# Shaping a nanobody against a glutaredoxin domain

The target is a glutaredoxin domain-containing protein from Bacteroidota, possibly just one domain of it. The site spans a helical face, a neighbouring strand and a loop bearing a tryptophan.

Target sequence: MAESNKLKIFGTGWCPKSAILANHLQAEWIDFEFLNVETDAQAEQTVRNLYQGELKFPTVMFEEKHLKNPTILELNKFLKENNIDE

Starting nanobody: EVQLLESGGGEVQPGGSLRLSCAASGFTYRIISMSWYRQAPGKQREWVSVIRPDGGTQYAESVKGRFTISRDNAKNTLYLQMSSLRAEDTAVYYCTSFTYAGPSGRRIKLYWGQGTLVTVKP

In silico complex, binder last:
Amino acid sequence: MAESNKLKIFGTGWCPKSAILANHLQAEWIDFEFLNVETDAQAEQTVRNLYQGELKFPTVMFEEKHLKNPTILELNKFLKENNIDE
Amino acid sequence: EVQLLESGGGEVQPGGSLRLSCAASGFTYRIISMSWYRQAPGKQREWVSVIRPDGGTQYAESVKGRFTISRDNAKNTLYLQMSSLRAEDTAVYYCTSFTYAGPSGRRIKLYWGQGTLVTVKP
């Protein structure tokens, strides 16, 4: 599967923090992918590579940059710094 | 298309009870989990409770012991039984689902209902 340059959220389908981030991006009309680290081995490995083998989520990633478990404020700052918000 | 339709909101006195329902339909792929969120006027949306397909449940600290999440798998309907209601429980309550977004199970998508208003009168 070809990797896109889109914003990604690595998380689970039951994690409240993952849902809050996804809801924020959907409400702001920001295009993103939501990858399930419990069922996607590549997504799981990507996150473990970021954290010395630990599986920490939610993780937001754009290109080669990432945020661990950000607040909405931290997410918005990240979006601005990367020119994602339009 | 996936639809989540909430019902059961209304006005209630402090200490009262309400049962919210969320009918889920239109799924192409399996539902992973369903949740309730709420948003009071002027406040950020906050998580209330989640239920997994295996029946495991979790609750926000503010509602533990007062709210019970459950699901009728035959009807694909999510419930939130609310009791001992307080003024701070006044909010629009949203049903959500995480659902697979493709056959491989490598992506998921979050769906939201329109919300149902619960008002706890002073």

Numbering runs sequentially along each chain, without an antibody scheme. Every structure and outcome here is a computed prediction, with no experiment to confirm it.

At the start, binder I32, S33, V50 and R52 gather around the target's G13–W14 loop, and binder W47 meets target P16. In CDR3, binder F98, I108 and L110 cover the strand and helix, while framework W112 hydrogen-bonds to target N23. Each candidate makes its swaps in the running best, initially this nanobody, and is compared with it.

## Candidate 1: I108K

With I108K, predicted affinity decreases sharply. The CDR3 isoleucine rests against target F34, whereas the lysine variant cannot be placed reliably. A charged side chain probably suits this aromatic patch poorly.

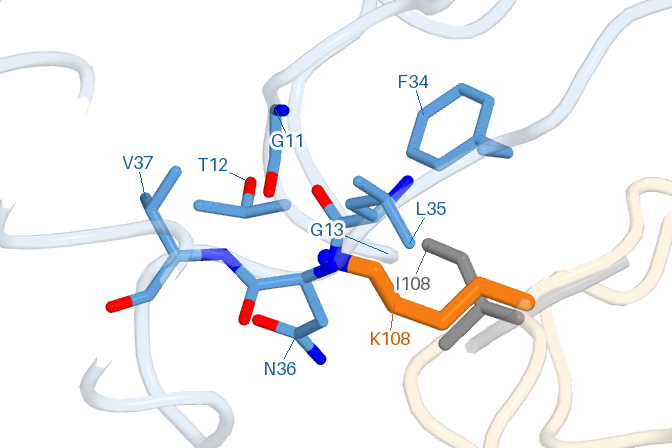
I108K overlaid on the earlier pose near target G13 and F34, with the old side chain gray, the new one orange and target residues blue. In every panel, a dashed line is a polar contact in that particular model; the description keeps to bonds found in a majority of the models.

## Candidate 2: Y100T and R106L

Y100T and R106L together bring a large decrease in predicted affinity. In CDR3, Y100 grazes target N36 and T39, and R106 grazes target F34, L35 and D40. The variant's placement is uncertain, and such light contacts do not explain the loss.

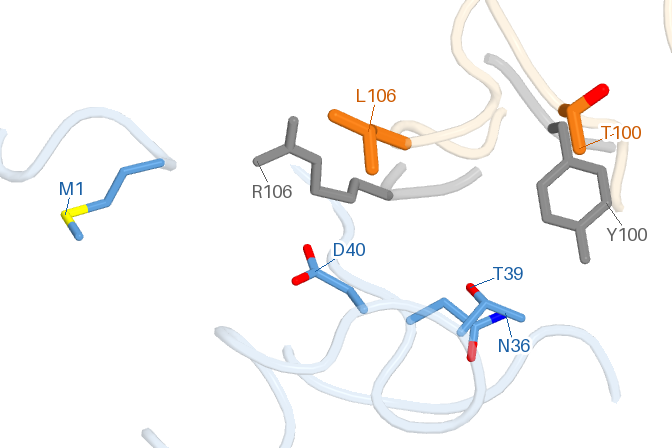
R106L and Y100T beside target N36, T39 and D40.

## Candidate 3: R52Y

Predicted affinity decreases steeply with R52Y. The CDR2 arginine lies along target W14, but with tyrosine no dependable complex emerges. Although aromatic rings often pair well, this space may not accommodate a broad, rigid one.

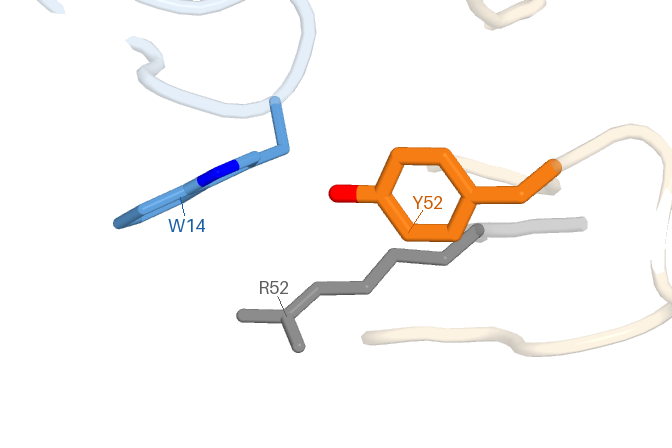
R52Y next to target W14.

## Candidate 4: S33Q and I108T

Combining S33Q with I108T greatly decreases predicted affinity. S33, in CDR1, hydrogen-bonds to the backbone of target G13 and touches W14. The variant's contacts are unresolved: glutamine may crowd that loop, or threonine may be too polar for target F34.

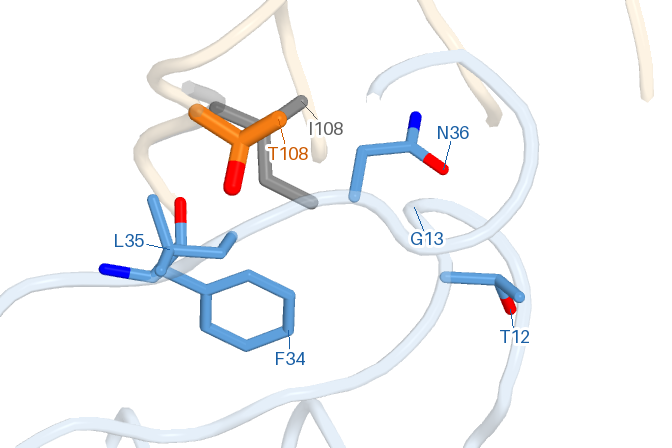
I108T overlaid on the earlier pose, near target G13 and F34.

## Candidate 5: Y100A and L110E

For Y100A with L110E, predicted affinity decreases markedly. Binder L110 leans on target N23, and its backbone bonds to target Q26. Glutamate could keep that bond but would be costly to shield from water. With paired swaps and no trustworthy structure, this remains a guess.

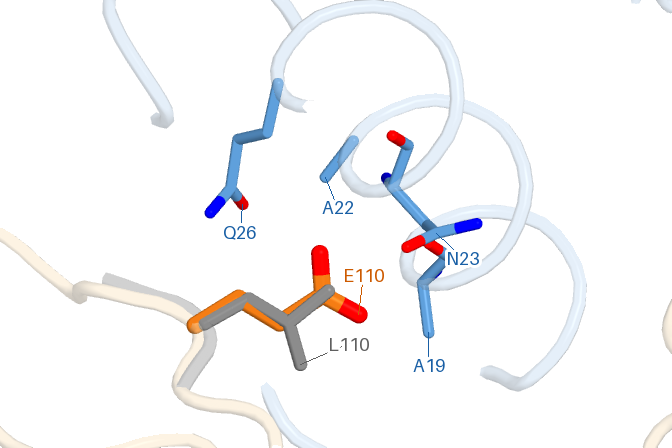
L110E overlaid on the earlier pose, facing target A19, A22, N23 and Q26.

## Candidate 6: R106S and R107T

The swaps R106S and R107T strongly decrease predicted affinity. Both CDR3 arginines only skim the target strand around F34, and the variant finds no clear position. Losing positive charge near target E33 and D40 may contribute.

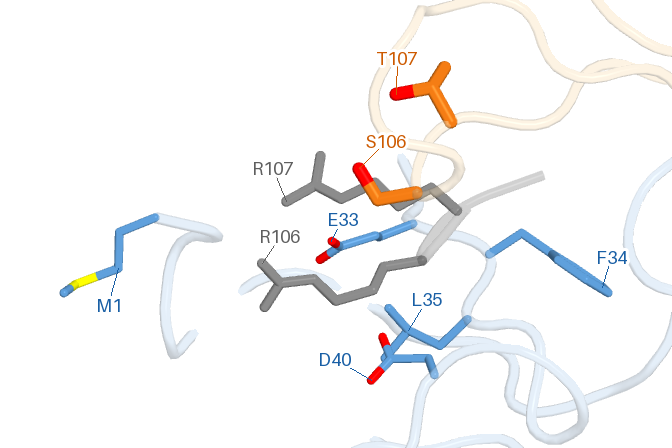
R106S and R107T along target E33, F34, L35 and D40.

## Candidate 7: S33A and R107T

Predicted affinity decreases with S33A and R107T. Alanine lacks the hydroxyl that can bond to target G13, and threonine replaces an arginine near target E33. The modelled complex is too uncertain to show which matters.

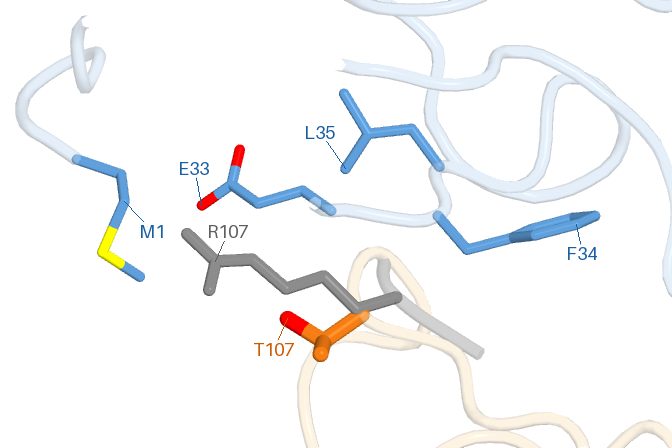
R107T overlaid on the earlier pose, by target E33, F34 and L35.

## Candidate 8: R106V and R107H

A large decrease in predicted affinity follows R106V and R107H. Again both arginines are removed from beside the target strand, and no convincing arrangement results. Charge is a plausible factor, though their faint original contacts offer little evidence.

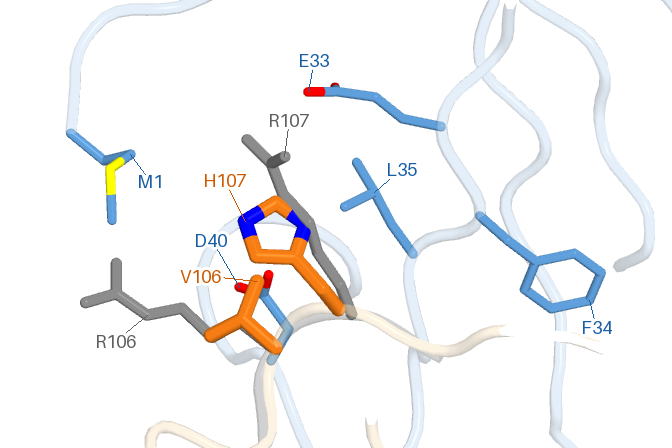
R106V and R107H overlaid on the earlier pose, near target E33, F34 and D40.

## Candidate 9: F98N and R106Y

With F98N and R106Y, predicted affinity decreases heavily. Binder F98 bridges target G13, A19 and F34, linking loop, helix and strand. A small polar asparagine is unlikely to fill that space, but the new contacts are unknown and the tyrosine may share responsibility.

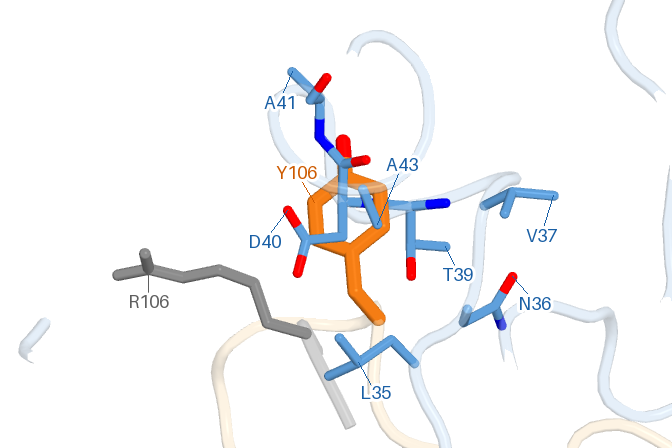
R106Y overlaid on the earlier pose, near target L35, N36 and D40.

## Candidate 10: R107L

R107L leaves predicted affinity about the same. The arginine brushes target E33 and F34, while leucine settles against target L35. This arginine therefore seems replaceable here, although the swap is not kept.

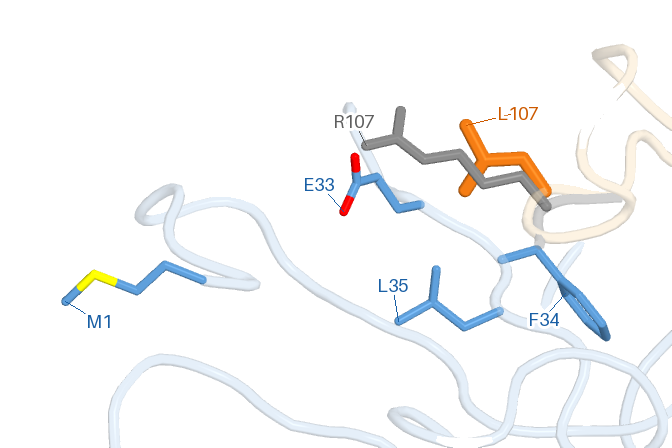
R107L beside target E33, F34 and L35.

## Candidate 11: Q58R and R106T

Predicted affinity holds roughly steady with Q58R and R106T. In CDR2, R58 meets target W14 more fully than glutamine does. Binder T106 lies against target E33 and L35 and pairs its backbone with that of F34. Arginine at 106 is thus dispensable in this combination, but neither swap is carried forward.

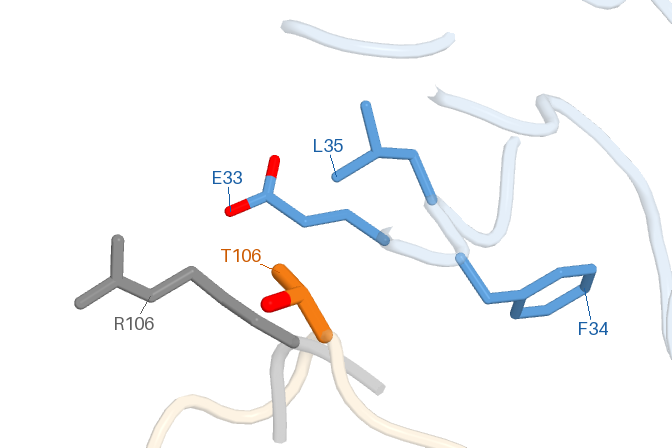
R106T by target E33, F34 and L35, with the old binder overlaid on the new pose.

## Candidate 12: Q58Y and I108F

Q58Y and I108F decrease predicted affinity severely. They put aromatic rings at positions facing target W14 and F34, respectively, and the variant has no credible placement. Either ring could be too bulky.

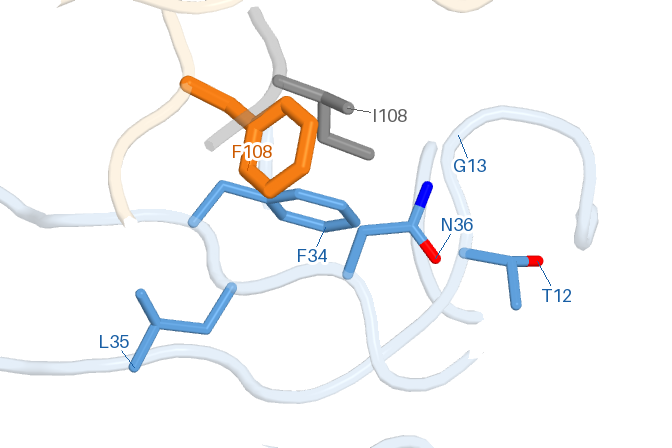
I108F near target G13, F34 and N36.

## Candidate 13: I108V

With I108V, predicted affinity increases. Valine is one carbon smaller than isoleucine, yet it reaches target F32 as well as F34. Elsewhere, binder Y37 gains contact with target I20, and binder K109 with target Q26. Trimming the side chain while keeping it nonpolar seems to let the nanobody settle differently. This candidate becomes the running best.

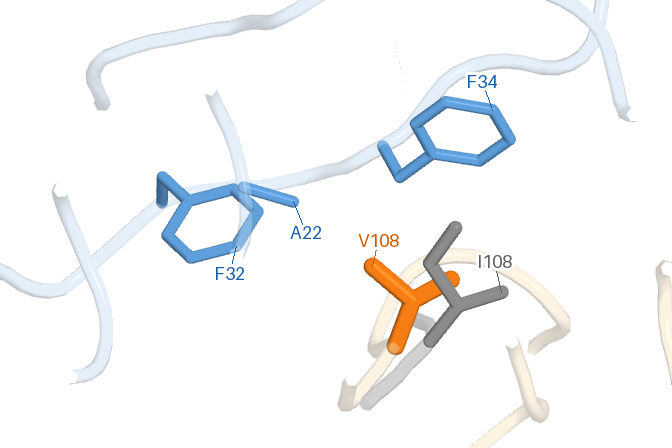
I108V among target A22, F32 and F34, with the old binder overlaid on the new pose.

## Candidate 14: R52I and L110I

Adding R52I and L110I increases predicted affinity. Binder I52 stays against target W14 but gives up the salt bridge that arginine makes with target E38 in the running best. Binder I110 retains target A19, N23 and the backbone bond to Q26, and adds A22. A closer fit to the helix may help, though neither swap is tested alone. Both are carried forward.

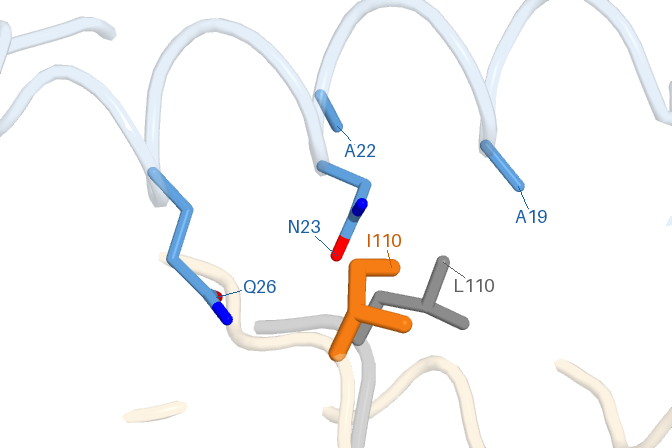
L110I against target A19, A22, N23 and Q26.

## Candidate 15: R106T and V108I

Predicted affinity decreases sharply with R106T and V108I. Threonine keeps the backbone bond to target F34 but loses arginine's salt bridge to target E33. Isoleucine touches target F32 and F34 just as valine does. Candidates 11 and 13 cast suspicion on the extra bulk at 108, but the lost charge may also count.

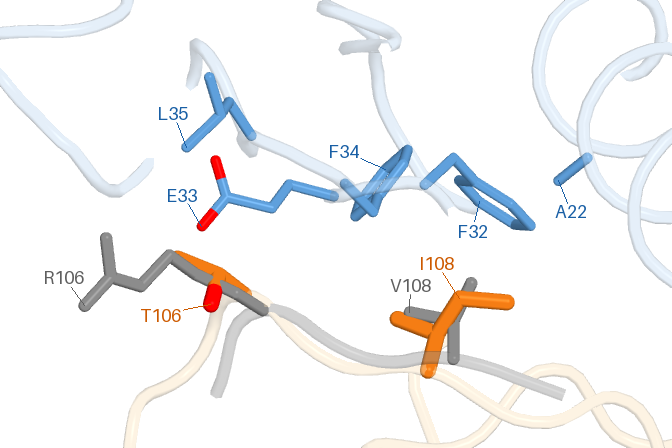
R106T and V108I along target F32, E33, F34 and L35.

## Candidate 16: R106H and R107G

R106H with R107G produces a steep decrease in predicted affinity. In the running best, binder R106 and R107 form salt bridges with target E33 and D31, respectively, although R107 also sits near the like charge of target K6. The variant cannot be positioned with confidence. Losing both bridges could explain this, and glycine may also loosen CDR3.

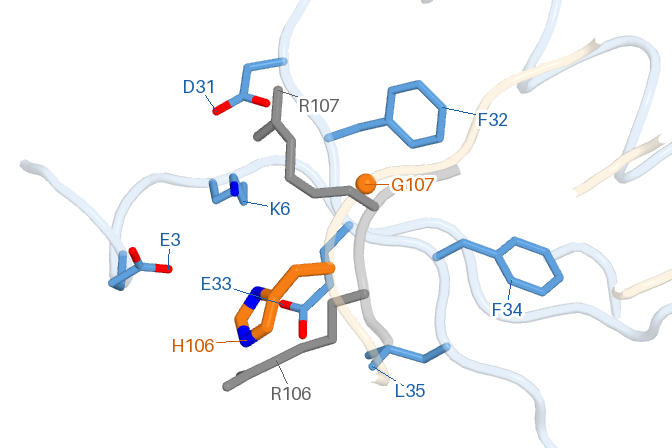
R106H and R107G near target K6, D31 and E33.

## Candidate 17: S33N

S33N decreases predicted affinity. Asparagine still hydrogen-bonds to the backbone of target G13 but loses serine's close fit against that residue. The position appears to need a compact shape as well as a polar group.

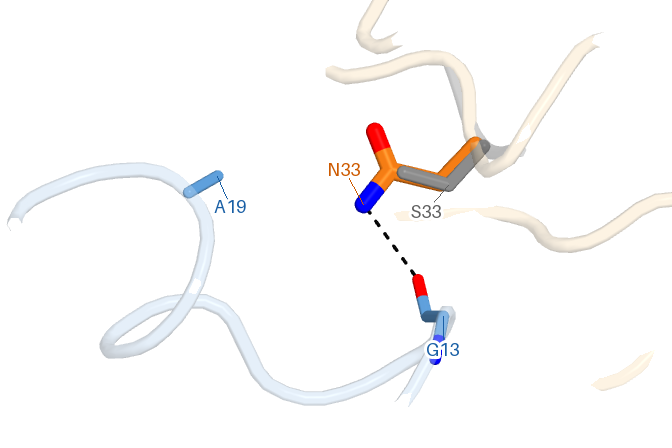
S33N beside target G13 and A19.

## Candidate 18: Q58M and I110Y

When Q58M joins I110Y, predicted affinity decreases. Methionine keeps target W14 and adds P16, but tyrosine loses target A22, and binder V50 parts from target W14. A new contact need not improve the whole interface, and the effects of these swaps cannot be separated.

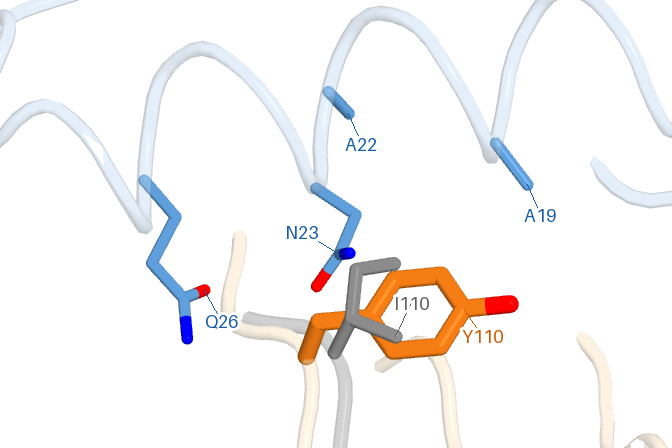
I110Y facing target A19, A22, N23 and Q26.

## Candidate 19: I52K and K109R

Predicted affinity increases with I52K and K109R. Lysine, like isoleucine, lies against target W14, while CDR3 position 109 only grazes target Q26 before and after. The differences appear elsewhere: binder S33 and P53 gain contact with target W14, and binder R106 gains a salt bridge to target D40. Meanwhile, binder I32 loses target F34, and S33 fits less closely against target G13. A small repositioning may account for the gain, and both swaps are kept.

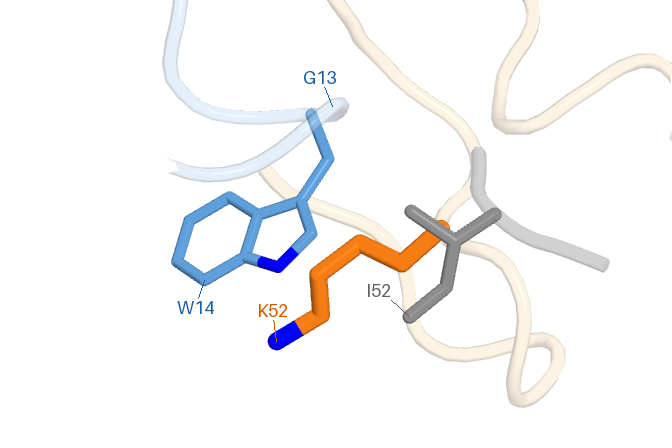
I52K next to target G13 and W14.

## The resulting design

Candidate 19 is the overall best, differing from the start by R52K, I108V, K109R and L110I. Its predicted affinity is far higher than the start's, and its interface is modelled with moderate confidence.

Final nanobody: EVQLLESGGGEVQPGGSLRLSCAASGFTYRIISMSWYRQAPGKQREWVSVIKPDGGTQYAESVKGRFTISRDNAKNTLYLQMSSLRAEDTAVYYCTSFTYAGPSGRRVRIYWGQGTLVTVKP

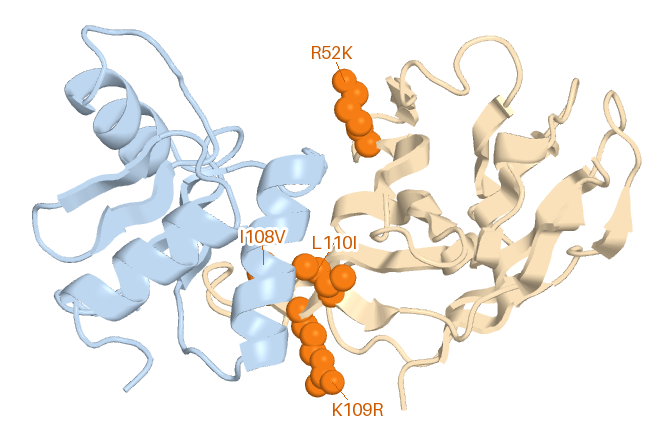
The whole final complex, with the target pale blue, the binder pale orange and side chains that differ from the start as orange spheres.

## What this target wants from a binder

Along the target's strand and helix, the predictions favor carefully sized nonpolar side chains. Valine at binder 108, facing target F32 and F34, has the clearest support because it is tested alone. Isoleucine at binder 110 suits target A19, A22 and N23, while binder F98 spans the centre and W112 bonds to target N23.

At the G13–W14 loop of the target, they favor a small hydrogen-bonding serine at binder 33 and a nonaromatic chain, such as lysine, at 52. Binder V50, P53 and Q58 complete the surroundings of the tryptophan. Near the target's acidic residues, arginines at binder 106 and 107 supply salt bridges. Each proves replaceable in one setting, but every candidate replacing both fares much worse.

The predictions argue against lysine at binder 108, tyrosine at 52 and asparagine at 33. On the weaker evidence of paired swaps, they also discourage aromatic bulk at 108 or 110, an acid at 110 and the loss of the rings at 98 or 100.